A phenylalanine on one strand lies within the site addressed here, near a helix bearing methionine and leucine and among several acidic side chains. The target is AaaT, an L-amino acid N-acetyltransferase from Psychrobacter, and the binder is a nanobody. Every structure and binding outcome here is computed rather than measured.

Target sequence: MFCIRKAHSKDFADIAHIHCKSWHDAYLNLLPKSYINNKNNLSEKTKMWQELINHPDVIIWIAYDANHKSLGFIGYFTKNNSYEITTLYVLSEYHGLGIGSKLMKRSLQAILSFNINANFYLWVLEDNAPAIHFYKKFGFVCNGEKSEEDYKDTQIVDIKMIKKMKIYPTQGFE

Starting nanobody: QVQLQESGGGLVQPGGSLRLSCAASGTRSRRILMGWYRQAPGKERELVASILRYDSTRYAESVEGRFTISRDNVKNTLYLQMNSLKPEDTAMYYCRDIWRGSWGQGTQVTVSS

Folding the sequences together gives this model.
Amino acid sequence: MFCIRKAHSKDFADIAHIHCKSWHDAYLNLLPKSYINNKNNLSEKTKMWQELINHPDVIIWIAYDANHKSLGFIGYFTKNNSYEITTLYVLSEYHGLGIGSKLMKRSLQAILSFNINANFYLWVLEDNAPAIHFYKKFGFVCNGEKSEEDYKDTQIVDIKMIKKMKIYPTQGFE
Amino acid sequence: QVQLQESGGGLVQPGGSLRLSCAASGTRSRRILMGWYRQAPGKERELVASILRYDSTRYAESVEGRFTISRDNVKNTLYLQMNSLKPEDTAMYYCRDIWRGSWGQGTQVTVSS
Repeated sequence: MFCIRKAHSKDFADIAHIHCKSWHDAYLNLLPKSYINNKNNLSEKTKMWQELINHPDVIIWIAYDANHKSLGFIGYFTKNNSYEITTLYVLSEYHGLGIGSKLMKRSLQAILSFNINANFYLWVLEDNAPAIHFYKKFGFVCNGEKSEEDYKDTQIVDIKMIKKMKIYPTQGFE
Repeated sequence: QVQLQESGGGLVQPGGSLRLSCAASGTRSRRILMGWYRQAPGKERELVASILRYDSTRYAESVEGRFTISRDNVKNTLYLQMNSLKPEDTAMYYCRDIWRGSWGQGTQVTVSS
């Protein structure tokens, strides 16, 4: 059993922990090992989230269990009607329980109830087929935009996915 | 191949100005949170200024009002305008993609009479 809530300022450390561990697990076979090791530092992510969590352009929902253990989170950067999903991570030992789907559904529903004109998009690693499949289930489609980053002898490619403005009623969690 | 390359450092007299640039190599890379850090001799590296994707900025107290961080997303370039420079601003200045954890190689700024 798990619940979803908006993050509080004190959640920065849990968010950093989930981000660091889940990012490592998600990209271990998709990105160069040296890239992961150099970019995925818990101390630095903790400082980053401590700065970001109270920022007015940052909105985060967190999933937690009955013992108040933080299991996953979804984060948005927003300006005006534009909402970018920048993070969606669930601790790997809690995969397969629908937490990622509930984080997505509850956050989309909450934003649309507050801002009917919200537009959603995200960037995802081109080679991350499981993530792309997940986002497609929620109405995201690739729009052809790419973002490229060179790292040593490899090229890291993110693709942009946008949510079509075809509004279906979202079924509630539970 | 260099991901982040700083330029614009140099020697300047107290009260002078410099503009640092940080060019990202590669194609149009998305930069969510960028910053400038500095490291003076014998000191730890410290955050000087940061900028979120949509122009929200933060500054270290020691530089607020004198330094301005900005970005040009078309050129994929981060800037630090440094005015009213003091000898205490002497340091190696580093550009950083804070979100991705990437560092530039640094550019030296020296403020001396």

Numbering runs sequentially along each chain, not by an antibody scheme. Each design makes substitutions in the parent, the best binder so far, and is compared with it.

Binder Y54, in CDR2, rests against target T78 and K79. Is Y54->S going to bind worse? No, about equally, by prediction. The serine keeps contact with K79 and hydrogen bonds to target D57, which may offset the lost ring. The parent is unchanged.

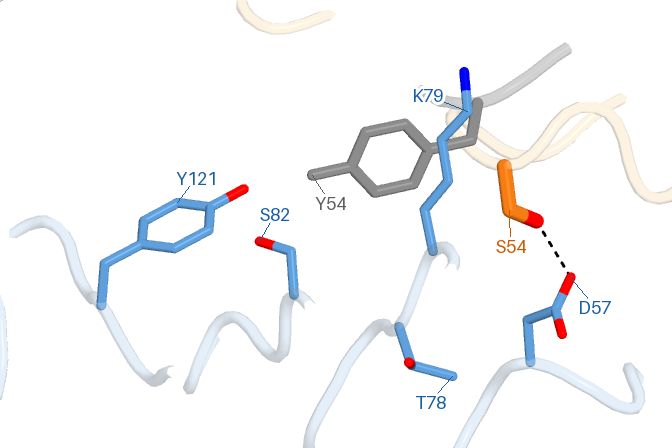
Y54->S near target D57, T78 and K79, with the old side chain gray, the new one orange and target residues blue. Dashes in these pictures mark polar contacts in a single prediction; the text follows the consensus of the predictions, so the two can differ.

Binder L33, in CDR1, lies against M48 and L52 of the target helix. What would happen to binding with L33->Y? It would likely improve. Tyrosine meets the same residues, and its broad ring probably covers that nonpolar surface more fully. This design becomes the parent.

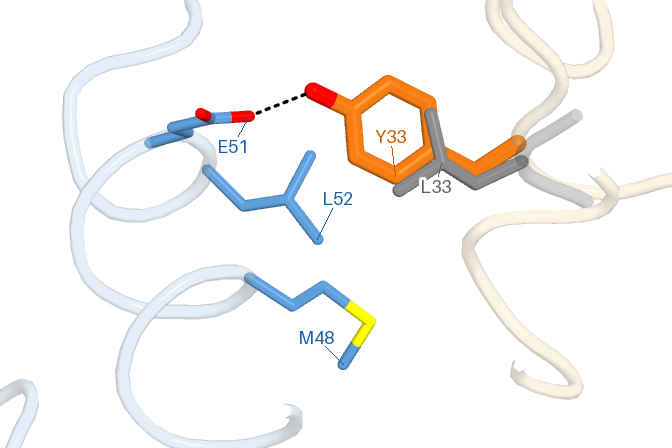
L33->Y beside target M48, E51 and L52.

Binder Y33 covers target M48 and L52, while R100, in CDR3, hydrogen bonds to target Y35 and forms salt bridges with E149 and D158. Would I regret ordering Y33->K with R100->K? Probably; predicted binding is far worse. No reliable placement of the binder emerges. A charge on the nonpolar patch is a plausible cause, but losing arginine's branched bonding group could also matter.

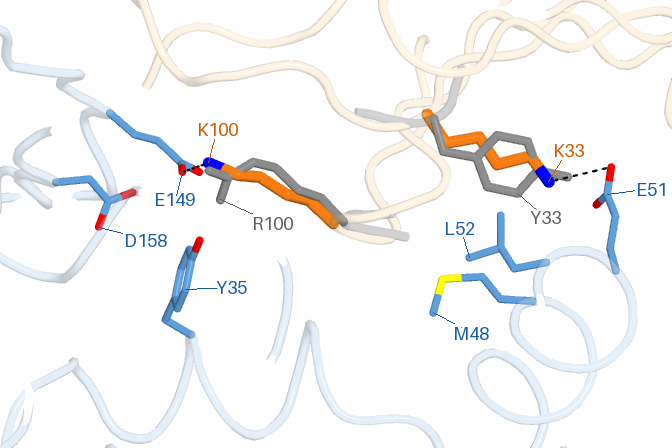
Y33->K and R100->K with target Y35, M48, L52, E149 and D158.

In CDR2, binder S56 hydrogen bonds to target D57, and R58 touches target H55 and bonds to the backbone of E51. Is S56->Y with R58->L likely to gain or lose affinity? It is predicted to lose. The tyrosine leans on target H55 and P56, while the leucine finds no lasting partner. The new packing apparently cannot repay the lost hydrogen bonds.

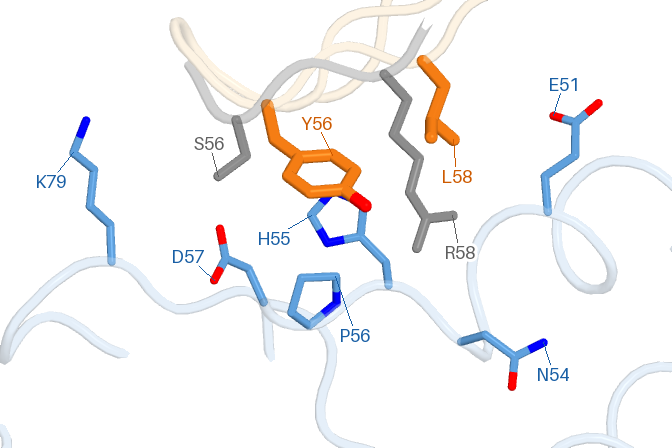
S56->Y and R58->L near target E51, H55, P56 and D57.

Binder Y33 sits on target M48 and L52, and Y54 touches target T78, K79 and S82 and bonds to Y121. Will Y33->P with Y54->Q bind worse? Yes, worse in the prediction. Glutamine retains those partners and adds a bond to the K79 backbone, but proline leaves the helix for target F77. Uncovering the helix is the likelier cost, though the pair cannot be separated.

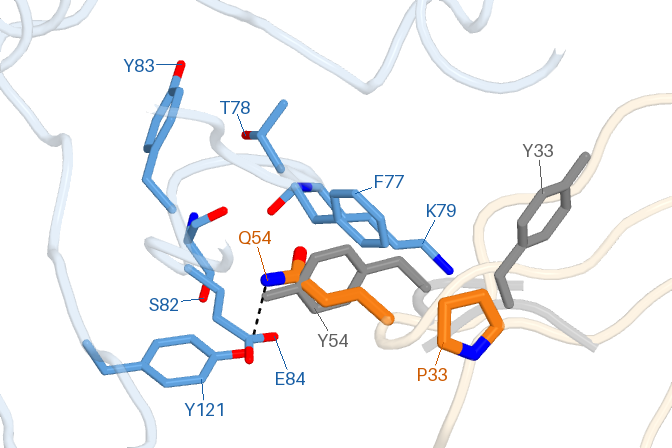
Y33->P and Y54->Q with target F77, T78, K79, S82 and Y121.

Binder R53, in CDR2, forms a salt bridge with target E84. Suppose R53->L were introduced: what would binding do? It would likely strengthen. Leucine still touches E84 and now packs against target F77. An exposed salt bridge competes with water, so burying nonpolar surface may be worth more here. The substitution is carried forward.

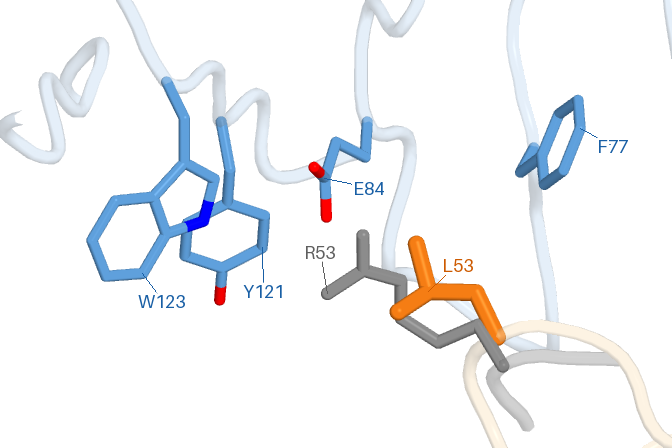
R53->L beside target F77 and E84.

Is Y33->V, replacing the binder ring over target M48 and L52, an order I'd regret? Probably; modelled binding gets worse. Valine touches target L52 and F77 but no longer M48. This lone substitution suggests that the position needs reach as well as nonpolar character.

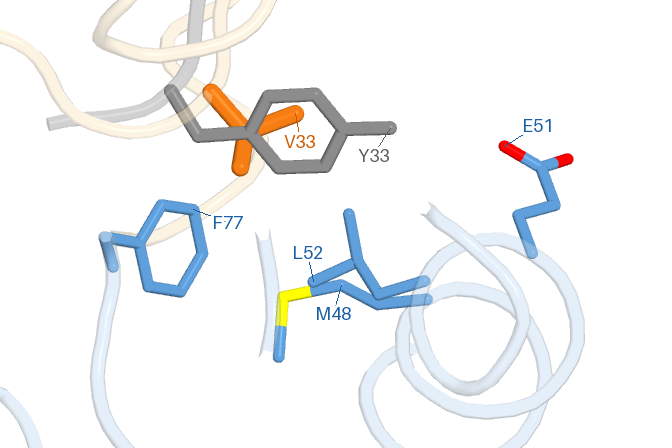
Y33->V with target M48, L52 and F77.

Binder Y33 contacts target M48 and L52, and R100 pairs with target E149. Does affinity rise or fall with Y33->M and R100->Y? It is expected to fall. Methionine holds only target L52, and the new tyrosine rests on target K39, with the salt bridge gone. Either loss could be responsible.

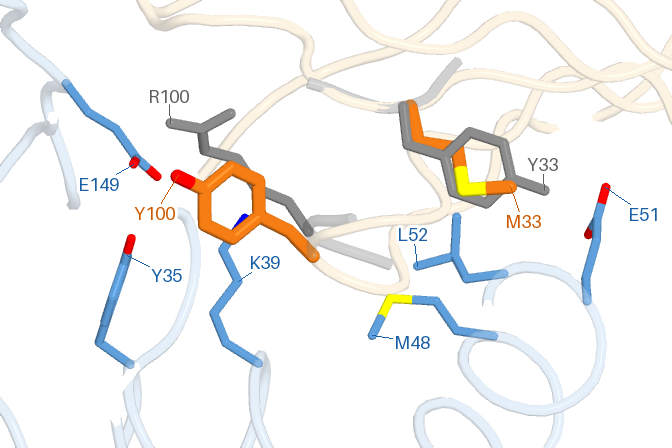
Y33->M and R100->Y near target K39, M48, L52 and E149.

Binder G26, in CDR1, shares a backbone hydrogen bond with target D150. Does G26->Y bind worse? No, it is predicted to bind about equally. The ring settles on target E149, and binder Q3 gains bonds to E149 and D150, but the backbone bonds from positions 1 and 26 to D150 disappear. Gains and losses seem to cancel, and the parent stays.

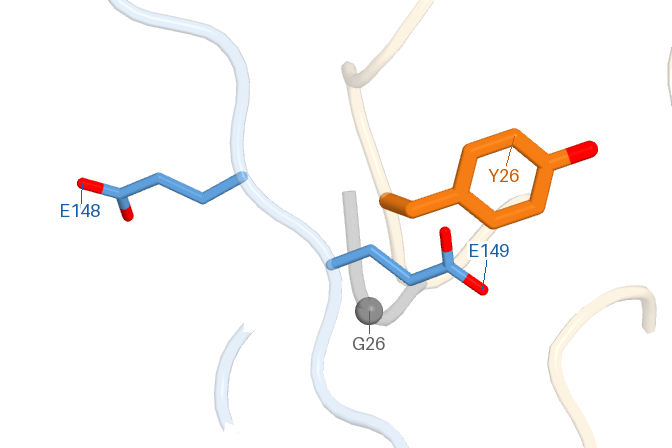
G26->Y by target E148 and E149, with the old binder overlaid on the new pose.

Binder R30, in CDR1, pairs with target E84 and touches W123, while binder L52, in CDR2, lies against target H55 and F77. What would R30->K with L52->S do to binding? It would probably weaken greatly. Lysine only grazes target Y121, serine loses hold of the target, and the binder shifts position. A salt bridge and a nonpolar contact vanish together, so neither alone takes the blame.

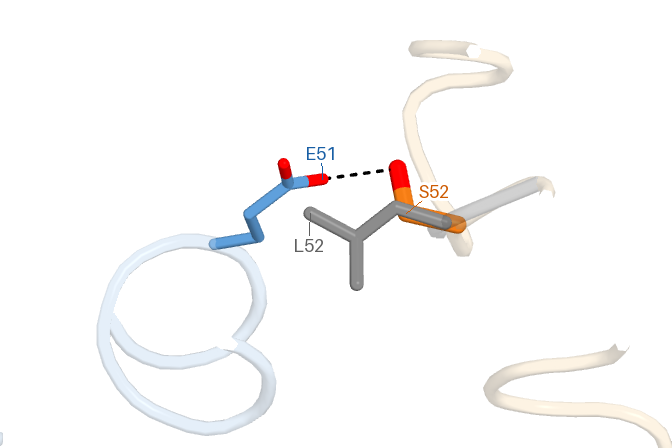
Binder L52->S near target E51, with the old binder overlaid on the new pose.

Binder Y54 contacts target T78, K79, S82 and E84, and R58 touches target H55. Would I regret Y54->R with R58->S? Probably; computed binding declines. The new arginine hydrogen bonds to target S82 and Y121, but the serine makes no consistent contact. Losing R58 may be the cost, as may placing a positive charge beside target K79.

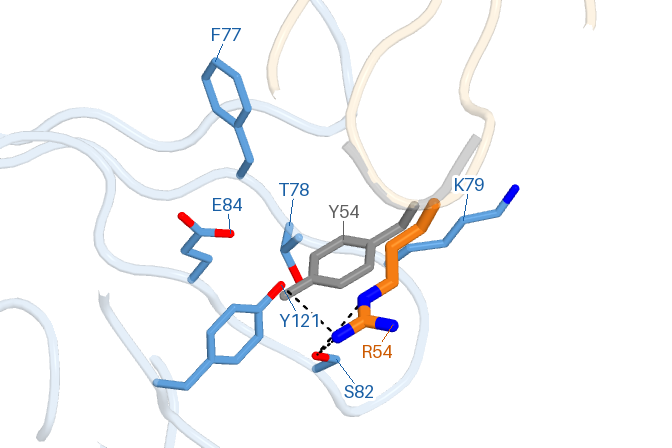
Y54->R among target T78, K79, S82, E84 and Y121.

Binder Y33 covers target M48 and L52, and S56 bonds to target D57. Is Y33->G with S56->D likely to gain or lose affinity? It is predicted to lose a great deal. The binder has no dependable docked position. Glycine offers the helix no side chain, and aspartate would face the like charge of D57, so both are suspects.

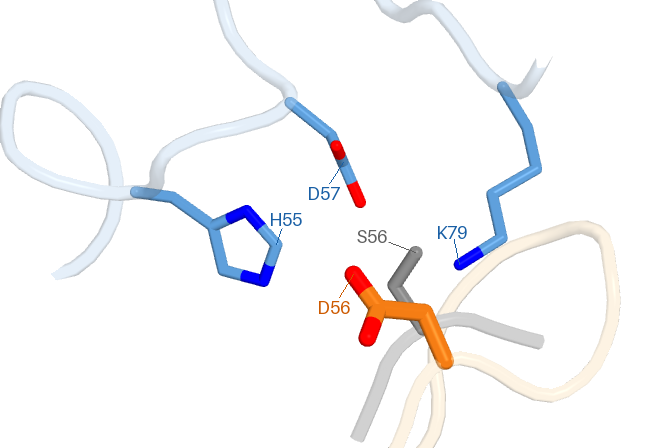
S56->D near target H55, D57 and K79.

Binder I98, in CDR3, presses against target M48. Is I98->D going to bind worse? Yes, far worse by prediction. Aspartate hardly reaches M48, and neighboring binder W99 loses its contact with target H19. A carboxylate is costly to strip of water, and methionine probably offers it nothing in return.

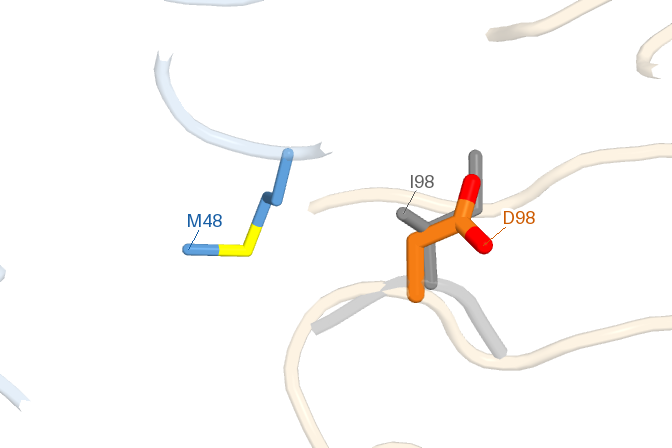
I98->D beside target M48.

Binder Y54 touches target T78, K79, S82 and E84, while G101, in CDR3, has no regular partner. Suppose Y54->S and G101->N came together: how would binding respond? It would likely improve. Serine bonds to target D57, asparagine packs against target E44, and binder D55 gains a salt bridge with target K79. Y54->S alone was neutral, which points toward N101 or the combination, although that comparison used an earlier parent. Both substitutions are carried forward.

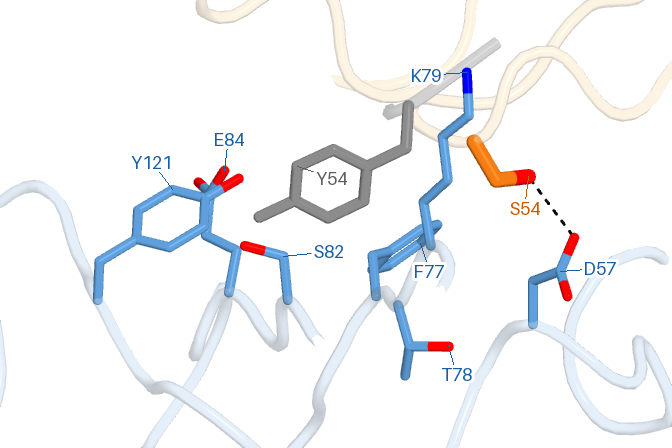
Y54->S with target D57, T78, K79, S82 and E84.

In CDR1, binder G26 now just brushes target E148 and E149, and S29 makes no stable contact. Are G26->Y and S29->N something I'd regret ordering? No, predicted binding improves. Tyrosine rests on E149, while asparagine only skims target D158. Binder R28 gains hydrogen bonds to target Y35 and the E148 backbone, and Q3 bonds to E149. Since G26->Y was neutral in an earlier parent, the pair may work by seating the loop better. This design becomes the parent.

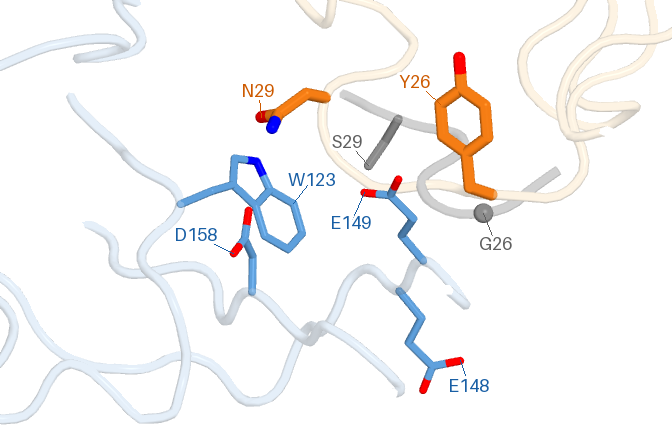
G26->Y and S29->N near target E148, E149 and D158.

Binder Y33 lies on target M48 and L52, and S54 bonds to target D57 and touches K79. Would Y33->G with S54->I gain or lose affinity? A large loss is expected. Glycine loses contact, isoleucine keeps only K79, and the binder moves, giving up CDR1 contacts with target E148 and E149. Removing the ring may unseat the whole interface, though the lost D57 bond could contribute.

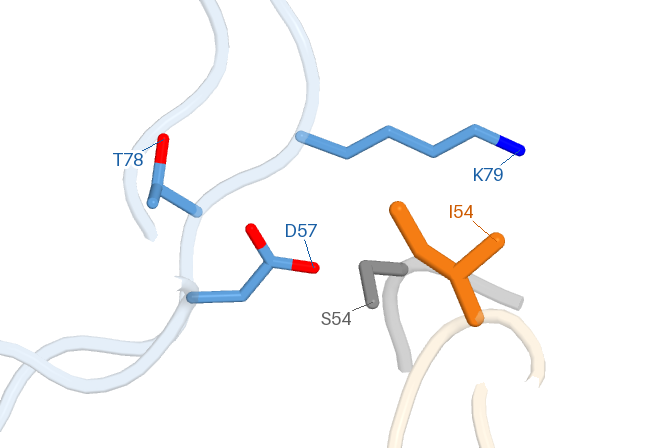
S54->I beside target D57, T78 and K79.

Binder T27, in CDR1, packs against target S147 and bonds to the E148 backbone, while S54 bonds to target D57. Will T27->S with S54->A bind worse? Yes, the prediction is worse. The new serine keeps a backbone bond to E148 and adds a bond to S147. Alanine touches only target K79, and binder S56 switches from target H55 to D57. Either threonine's methyl or the hydroxyl at 54 may be what is missed.

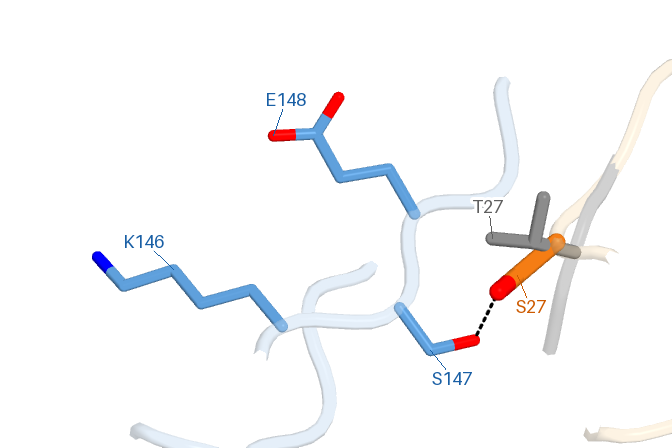
T27->S beside target S147 and E148.

Binder R28 stretches along target S147 to E149 and I156, bonding to Y35 and the E148 backbone and forming salt bridges with E149 and D158. What would R28->L do to binding? It would probably weaken. Leucine retains only S147, and contacts gained elsewhere apparently do not compensate. This acidic patch seems to want a long, positive side chain, and the parent stands.

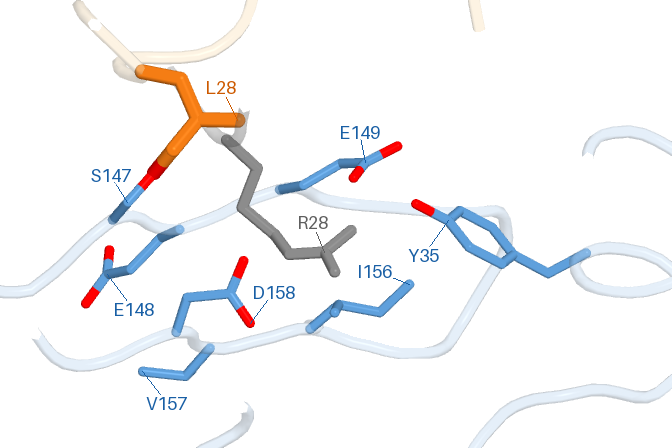
R28->L with target Y35, S147, E148, E149, I156 and D158.

Which design comes out best? It carries G26->Y, S29->N, L33->Y, R53->L, Y54->S and G101->N. It is predicted to bind far better than the starting nanobody, with a confidently modelled interface.

Final nanobody: QVQLQESGGGLVQPGGSLRLSCAASYTRNRRIYMGWYRQAPGKERELVASILLSDSTRYAESVEGRFTISRDNVKNTLYLQMNSLKPEDTAMYYCRDIWRNSWGQGTQVTVSS

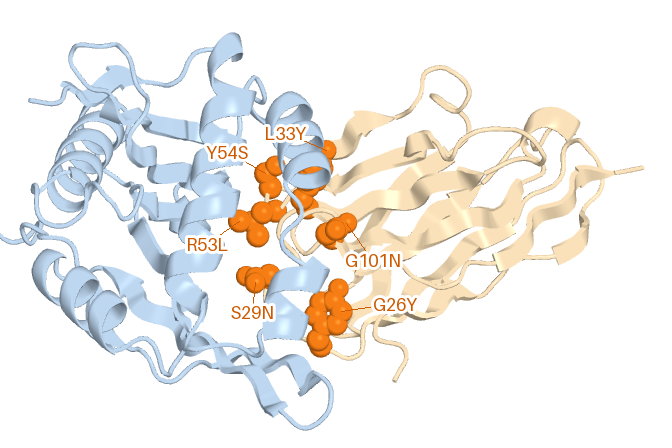
The final complex, with the target pale blue, the binder pale orange and side chains that differ from the start as orange spheres.

What does this target want from a binder? The predictions favor nonpolar cover for target M48, L52 and F77: a large ring at binder position 33, isoleucine at 98, and leucine rather than arginine at 53. Binder L52 and W99 also pack into this region, although L52 is changed only in a pair and W99 is never varied.

Around that core, they favor matched polar groups. Binder R28 suits target E149 and D158, while the CDR1 backbone pairs with target E148. Small hydroxyl side chains at binder 54 and 56 fit target D57 and H55, and Y26, N29 and N101 help as parts of pairs. Binder R30, R58 and R100 appear worth keeping, on evidence from paired substitutions only.

Above all, the predictions argue against shrinking position 33, putting charge against target M48, and replacing R28 with a nonpolar side chain.